The surface that the binder covered on lambda gpK, a viral tail fibre assembly protein, was an acidic stretch of loops with a short strand and neighbouring helices, dotted with aromatic side chains. The binder was a nanobody. Its structures and every judgement about its binding came from computation, and nothing was measured.

Target sequence: MATKTTGAELKAFYNDDQYWRKTPDSGSDDVWHEDLVLVVNGAEVDDHFSIEDDLKNDDQVTIVDGFVTSNIAGFKEVSFESFFKAWRKKQNTAYLSVSVPKEKLEAVRAAIIAAGGSVA

Starting nanobody: QVQLQESGGGLVQPGGSLRLSCAASGSLFGRLNFGWYRQPPGKQREWVATILSDGTTYYADSVKGRFAISRDNAKNTVYLQMNDLKPEDTAVYYCNARYLRWRSWGQGTQVTVSS

Numbering ran sequentially along each chain and followed no antibody scheme. Each variant was built on the working design, the best so far, and compared with it.

The first variant combined S27E in CDR1 with R101S in CDR3. Binder S27 had hydrogen-bonded to target H48. Binder R101 had packed against target Y14 and W20, formed a salt bridge with D17, and hydrogen-bonded to the backbones of Y14 and H33. The pair was predicted to reduce affinity and was dropped. No reliable pose emerged. Serine cannot match arginine's reach or charge, and glutamate added negative charge near an acidic surface, so either could have been responsible.

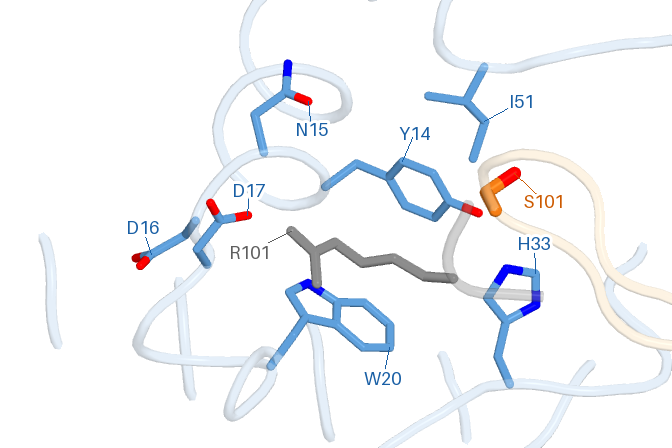
R101S near target Y14, D17, W20 and H33, laid onto the earlier pose, with the old side chain gray, the new one orange and target residues blue. Dashes in these pictures mark polar contacts in a single prediction; only those that persist from model to model count as bonds in the text.

Y58K replaced a CDR2 tyrosine that only grazed target D25 and S26. Bearing this mutation, the binder was predicted to bind less strongly, and the tyrosine stayed. The complex could not be modelled with confidence. Lysine might have seemed a natural partner for the aspartate, and the sparse original contacts did not explain the loss.

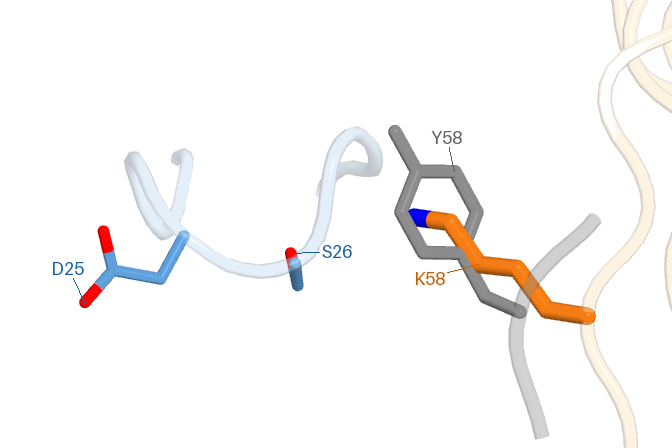
Y58K beside target D25 and S26.

T50K in CDR2 was paired with R103K in CDR3. Binder T50 had brushed target S26 and G27, while R103 had formed a salt bridge with target D30, rested on W32 and paired backbones with H33. Predicted affinity was lost as a result, and the variant was set aside. Its placement was uncertain. Lysine may have crowded the target loop at position 50, or stacked less well than arginine's flat guanidinium at 103.

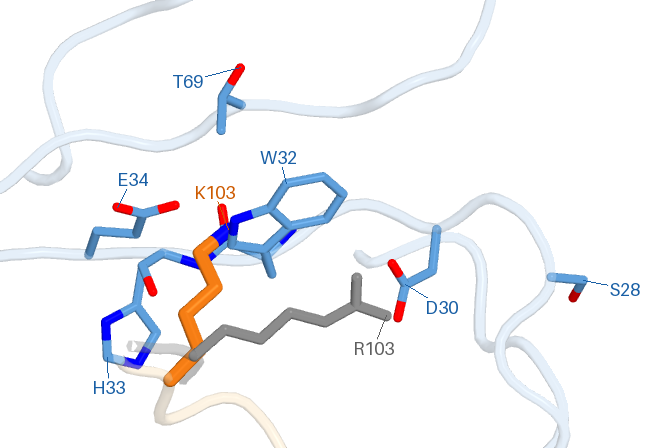
R103K near target D30, W32 and H33, laid onto the earlier pose.

L100I came together with R101S. Binder L100 had packed against target Y14 and E52, next to the arginine's network around Y14, D17 and W20. The computed effect was unfavorable, and neither mutation was kept. No dependable pose was found. Removing the arginine was chemically the larger change, although isoleucine's branching could also have strained the loop.

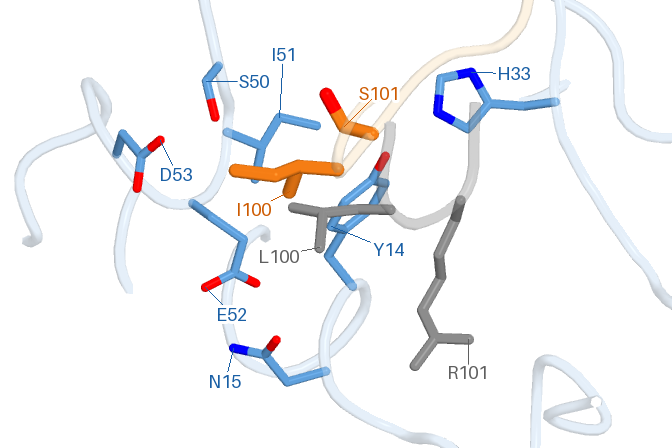
R101S and L100I near target Y14, H33 and E52, laid onto the earlier pose.

L100I was then made alone, at the same contact with target Y14 and E52. This variant performed on par with the working design in the prediction and was not adopted. Isoleucine packed against the same residues as leucine. That tolerance pointed to R101S as the likely cause of the preceding loss.

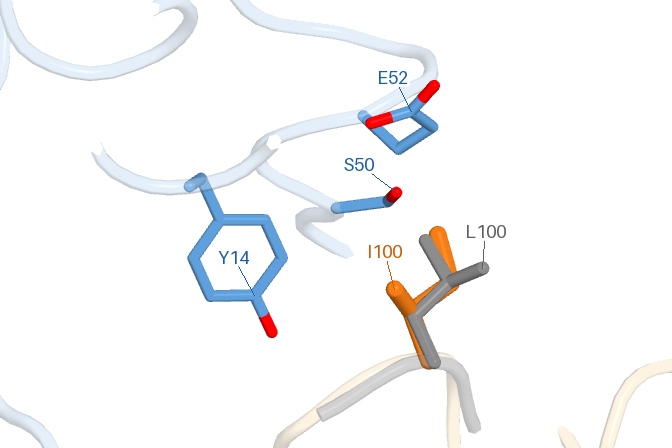
L100I beside target Y14, S50 and E52.

T50I, at the light contact with target S26 and G27, was combined with R101S, at the arginine lying against target Y14 and W20. Compared with the working design, the pair was predicted to weaken binding, and it was discarded. The binder again had no settled position. The missing arginine was the recurring suspect, though the isoleucine's share was unknown.

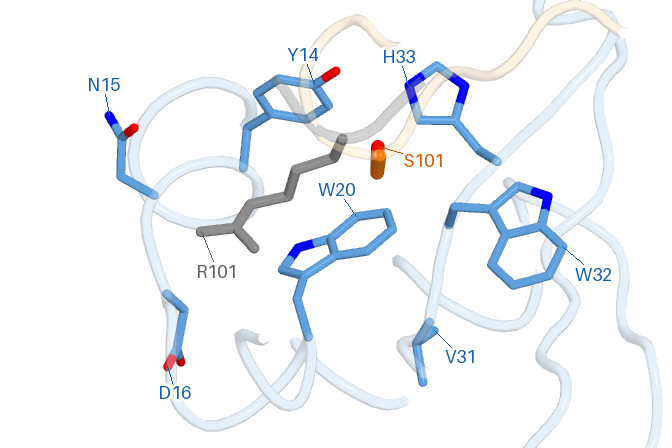
R101S near target Y14, W20 and H33, laid onto the earlier pose.

S27A and R101A trimmed the binder serine that hydrogen-bonded to target H48 and the arginine that reached target D17. With both alanines, the binder was expected to bind less strongly, so the working design stood. The pose was unreliable. Alanine kept the backbone groups but could supply neither a side-chain hydrogen bond nor a salt bridge, which suggested that backbone pairing alone was insufficient.

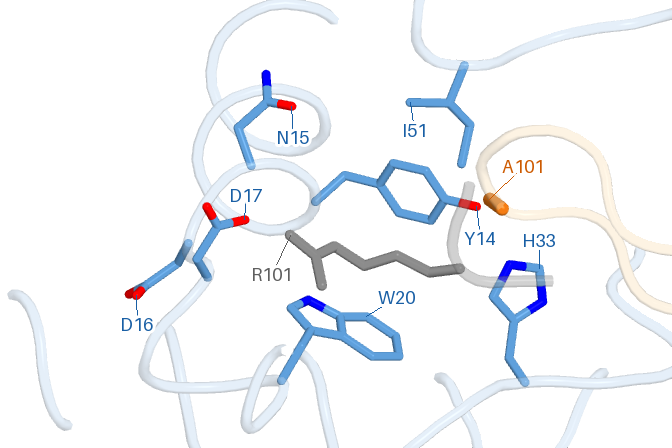
R101A near target Y14, D17 and W20, laid onto the earlier pose.

R31S and N33I both fell in CDR1. Binder R31 had formed a salt bridge with target D53, and binder N33 had no persistent contact. Modelled affinity fell, and both were left behind. No trustworthy arrangement was obtained. Losing the charge pair was a plausible cause, but the isoleucine could also have disturbed the binder's own loops.

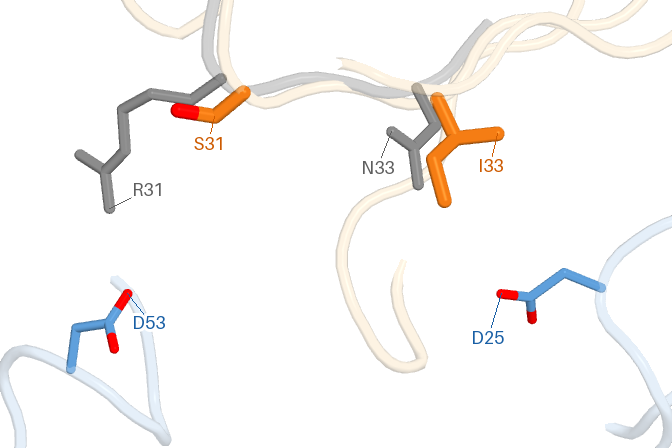
R31S and N33I with target D25 and D53.

T50S shortened the threonine beside target S26 and G27, while R103L replaced the arginine that engaged target D30, W32 and H33. The pair had essentially no predicted effect and was not carried forward. The serine made no lasting contact. Leucine gave up the salt bridge but still packed on target W32 and paired backbones with H33, suggesting that position 103 could do without its charge if packing remained.

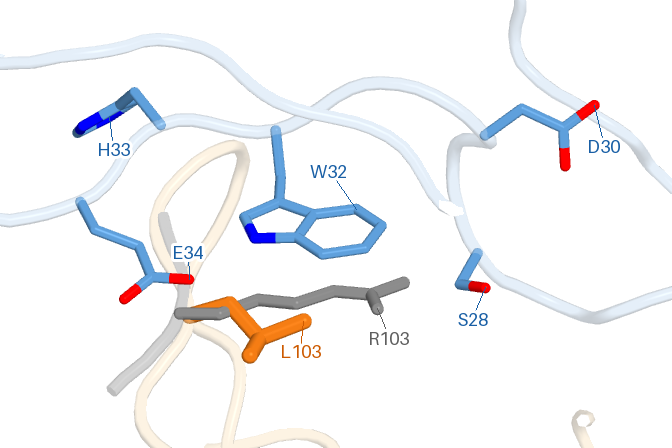
R103L near target D30, W32 and H33.

L28I altered a CDR1 leucine resting on target H48, and R101W replaced the arginine spanning target Y14, D17 and W20. This variant was predicted to perform worse than the working design and was dropped. It could not be placed confidently. Tryptophan offered ample packing surface but no positive charge, so bulk was probably no substitute at 101, although L28I may have contributed.

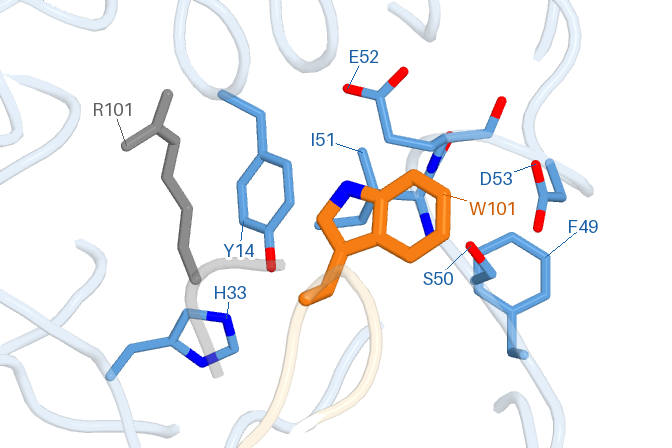
R101W near target Y14, H33 and F49, laid onto the earlier pose.

R101I and R103G removed two CDR3 arginines, the partners of target D17 and D30, which also flanked a stretch of backbone paired with target H33. The combination was predicted to lower affinity and was not retained. No convincing pose resulted. Besides the lost charges, glycine left nothing to pack on target W32 and may have loosened the loop.

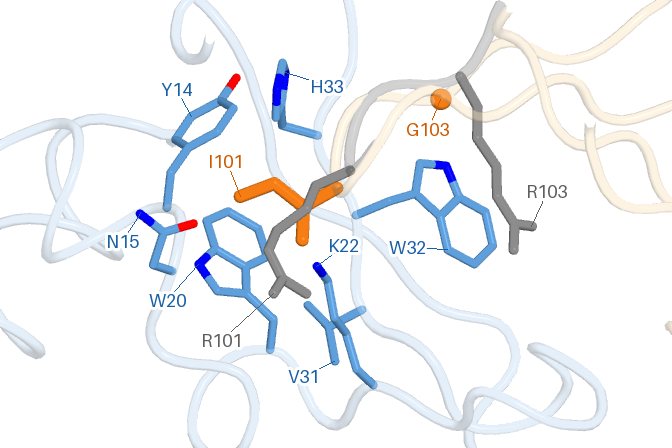
R101I and R103G near target Y14, W20, W32 and H33.

Y58R changed the tyrosine skimming target D25 and S26, and R101V changed the arginine held by target Y14, D17 and W20. Carrying both, the binder was computed to bind more weakly, and the working design remained. The docking was again uncertain. Both resembled earlier losses, a long cation at 58 and an uncharged residue at 101, so neither could be singled out.

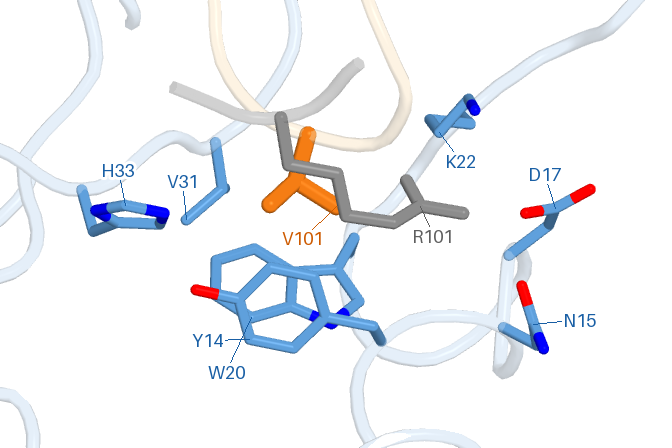
R101V near target Y14, D17 and W20.

Y58S put a small polar residue at that same marginal contact with target D25 and S26. Predicted affinity was neither gained nor lost, and the mutation was not taken up. The serine had no regular partner, and binder S27 lost its hydrogen bond to target H48. The ring at 58 thus seemed dispensable here, and the earlier lysine result probably reflected what had been added.

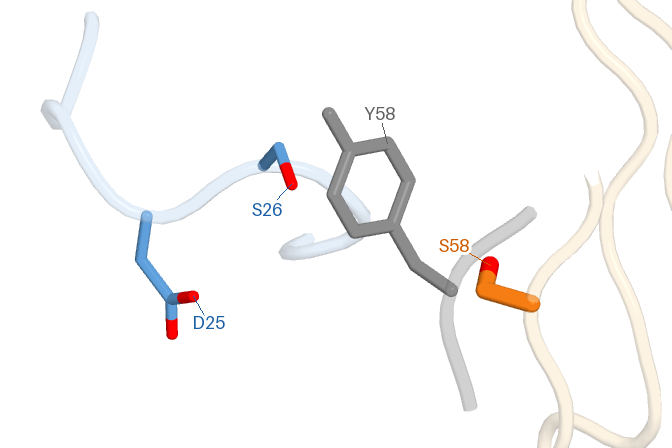
Y58S beside target D25 and S26.

R103Y placed an aromatic residue where arginine had met target D30 and W32. The predicted effect was strongly favorable, and this became the working design. Tyrosine kept the W32 packing and the backbone pairing with target H33, and it also packed on target D29 and hydrogen-bonded to that residue's side chain and backbone. Binder W47 gained contact with target S28 and binder T50 with target G27, while binder S27 lost its bond to H48. A rigid ring with a polar tip appeared to hold this target loop better than the salt bridge had.

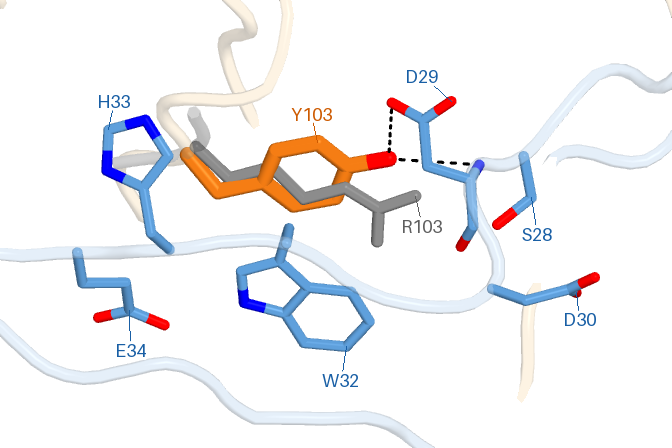
R103Y among target S28, D29, D30, W32 and H33.

Y99N and L100G followed in CDR3, where the tyrosine had packed on target S50 and the leucine on target Y14 and E52. The variant outperformed the working design in the prediction, and both mutations were carried forward. Asparagine hydrogen-bonded to the backbones of target D47 and F49, whereas glycine only skimmed Y14 and D29. Binder R31 gained a salt bridge to target D54, and binder W102 gained backbone hydrogen bonds to target Y14 and H33. Smaller residues may have let the loop settle closer, but their separate contributions were unknown.

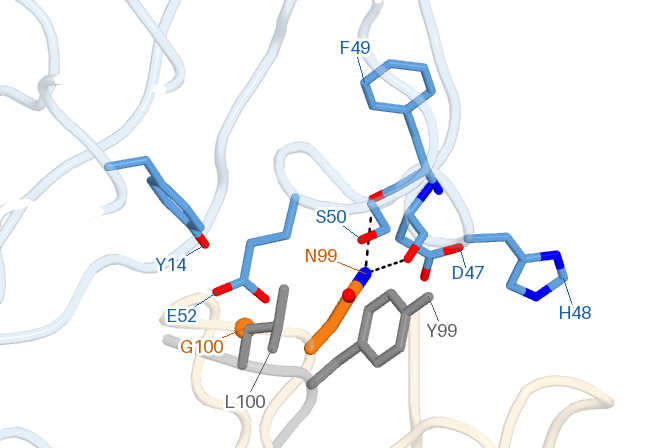
Y99N and L100G near target Y14, D47, F49, S50 and E52.

Y103L replaced the tyrosine that engaged target D29 and W32. Relative to the working design, it was predicted to reduce affinity, and the tyrosine was kept. Leucine preserved the contacts with target W32 and H33 but none with D29, and new packing between binder W102 and target D46 did not compensate. This supported the inference that tyrosine's advantage lay in reaching D29.

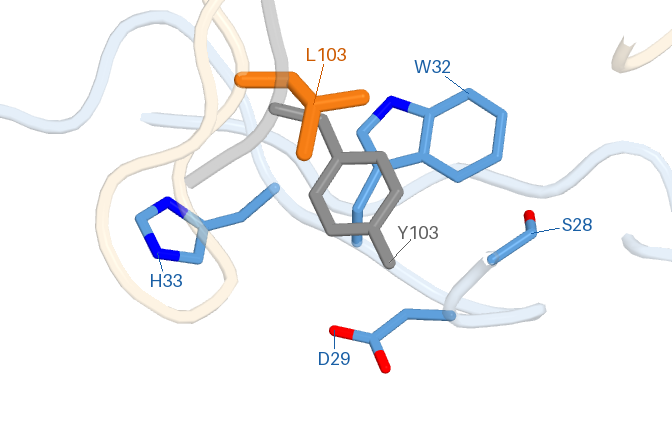
Y103L near target D29, W32 and H33.

S27R was combined with W102Q. Binder S27 by then had only faint contact with target H48, while W102 packed on target H33, L36 and D47 and hydrogen-bonded through its backbone to Y14 and H33. With these mutations the binder was predicted to bind more strongly, and it became the working design. R27 formed a salt bridge with target D46, packed on H48 and made a backbone hydrogen bond to it. Q102 stayed against target H33 and added hydrogen bonds to its side chain and the L36 backbone. Binder Y37 also gained packing on target S28. Both new residues plausibly suited this polar surface, though neither was tested alone.

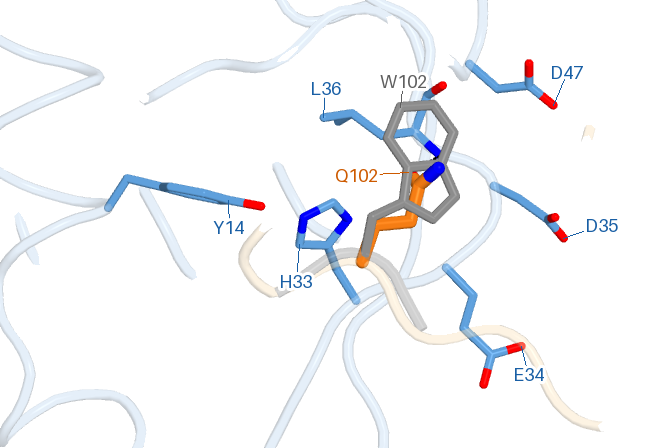
W102Q near target H33, L36 and D47.

Y58P and Y103A removed two binder tyrosines, one now packed on target G27 and the other engaging target D29 and W32. A large amount of predicted affinity was lost, and the variant was rejected. Proline scarcely reached G27, and alanine kept the W32 and H33 contacts but lost D29. Binder R31 released target D54 and binder Y37 released target S28, despite added contacts from binder R27 and R98. Losing D29 fitted the leucine result, but proline may also have distorted CDR2.

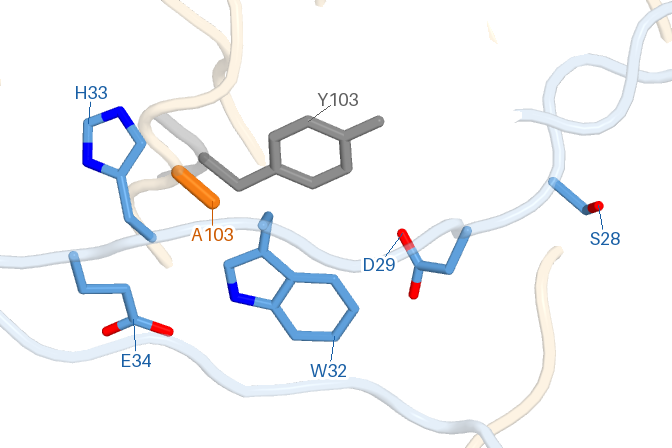
Y103A near target D29, W32 and H33.

R98D reversed the charge of a CDR3 residue that hydrogen-bonded to the backbone of target G27. The computed effect was strongly unfavorable, and the arginine stayed. Aspartate found a salt bridge with target K22 but sat close to the similarly charged D30. Binder Y58 and Y103 picked up contacts with target D25 and D30 respectively, while the R31 bridge to target D54 and the Y37 contacts with target S28 disappeared. Repulsion and the lost backbone bond probably outweighed the new charge pair.

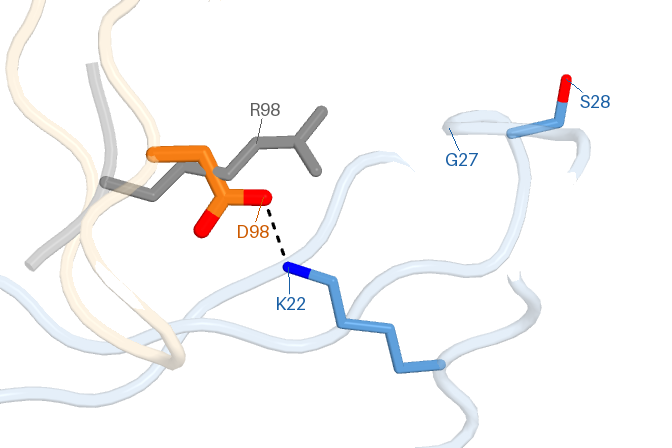
R98D near target K22, G27 and S28.

The best design overall carried S27R, Y99N, L100G, W102Q and R103Y. It was predicted to bind far better than the starting nanobody, with a confidently modelled interface.

Final nanobody: QVQLQESGGGLVQPGGSLRLSCAASGRLFGRLNFGWYRQPPGKQREWVATILSDGTTYYADSVKGRFAISRDNAKNTVYLQMNDLKPEDTAVYYCNARNGRQYSWGQGTQVTVSS

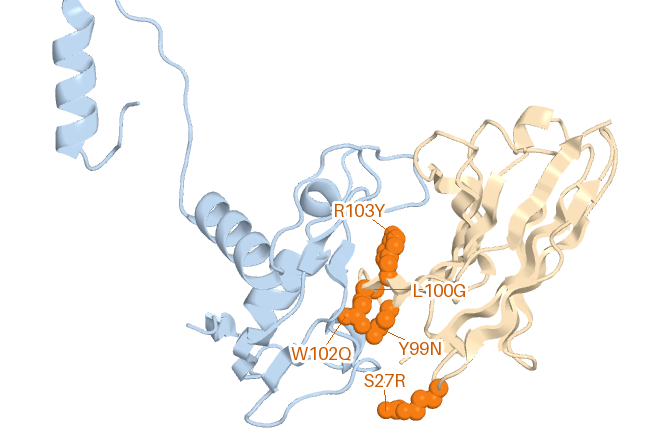
The final complex, with the target pale blue, the binder pale orange and side chains that differ from the start shown as orange spheres.

The predictions favored a binder whose CDR3 paired its backbone with target H33 and was held by side chains on either side. At binder position 101 they favored arginine, packed on target Y14 and W20 and bridging to D17 and D29, even with target R21 nearby. Every variant lacking it fared worse, although each carried a second mutation. At 103, tyrosine had the clearest support, covering target W32 while hydrogen-bonding to D29.

Around this core, the predictions favored asparagine at 99 together with glycine at 100, and glutamine at 102 together with arginine at 27. These supplied hydrogen bonds to exposed target backbone and a partner for target D46. Binder R31 met target D54, and binder Y37, W47, T50 and R98 held the target loop at G27 and S28. The changes to avoid were an acid at 98, removal of the arginine at 101, and side chains at 103 that could not reach target D29. Positive charge was not a general remedy for this acidic surface, since lysine at 58 was disfavored. It appeared useful where the side chain could reach a particular carboxylate or backbone oxygen.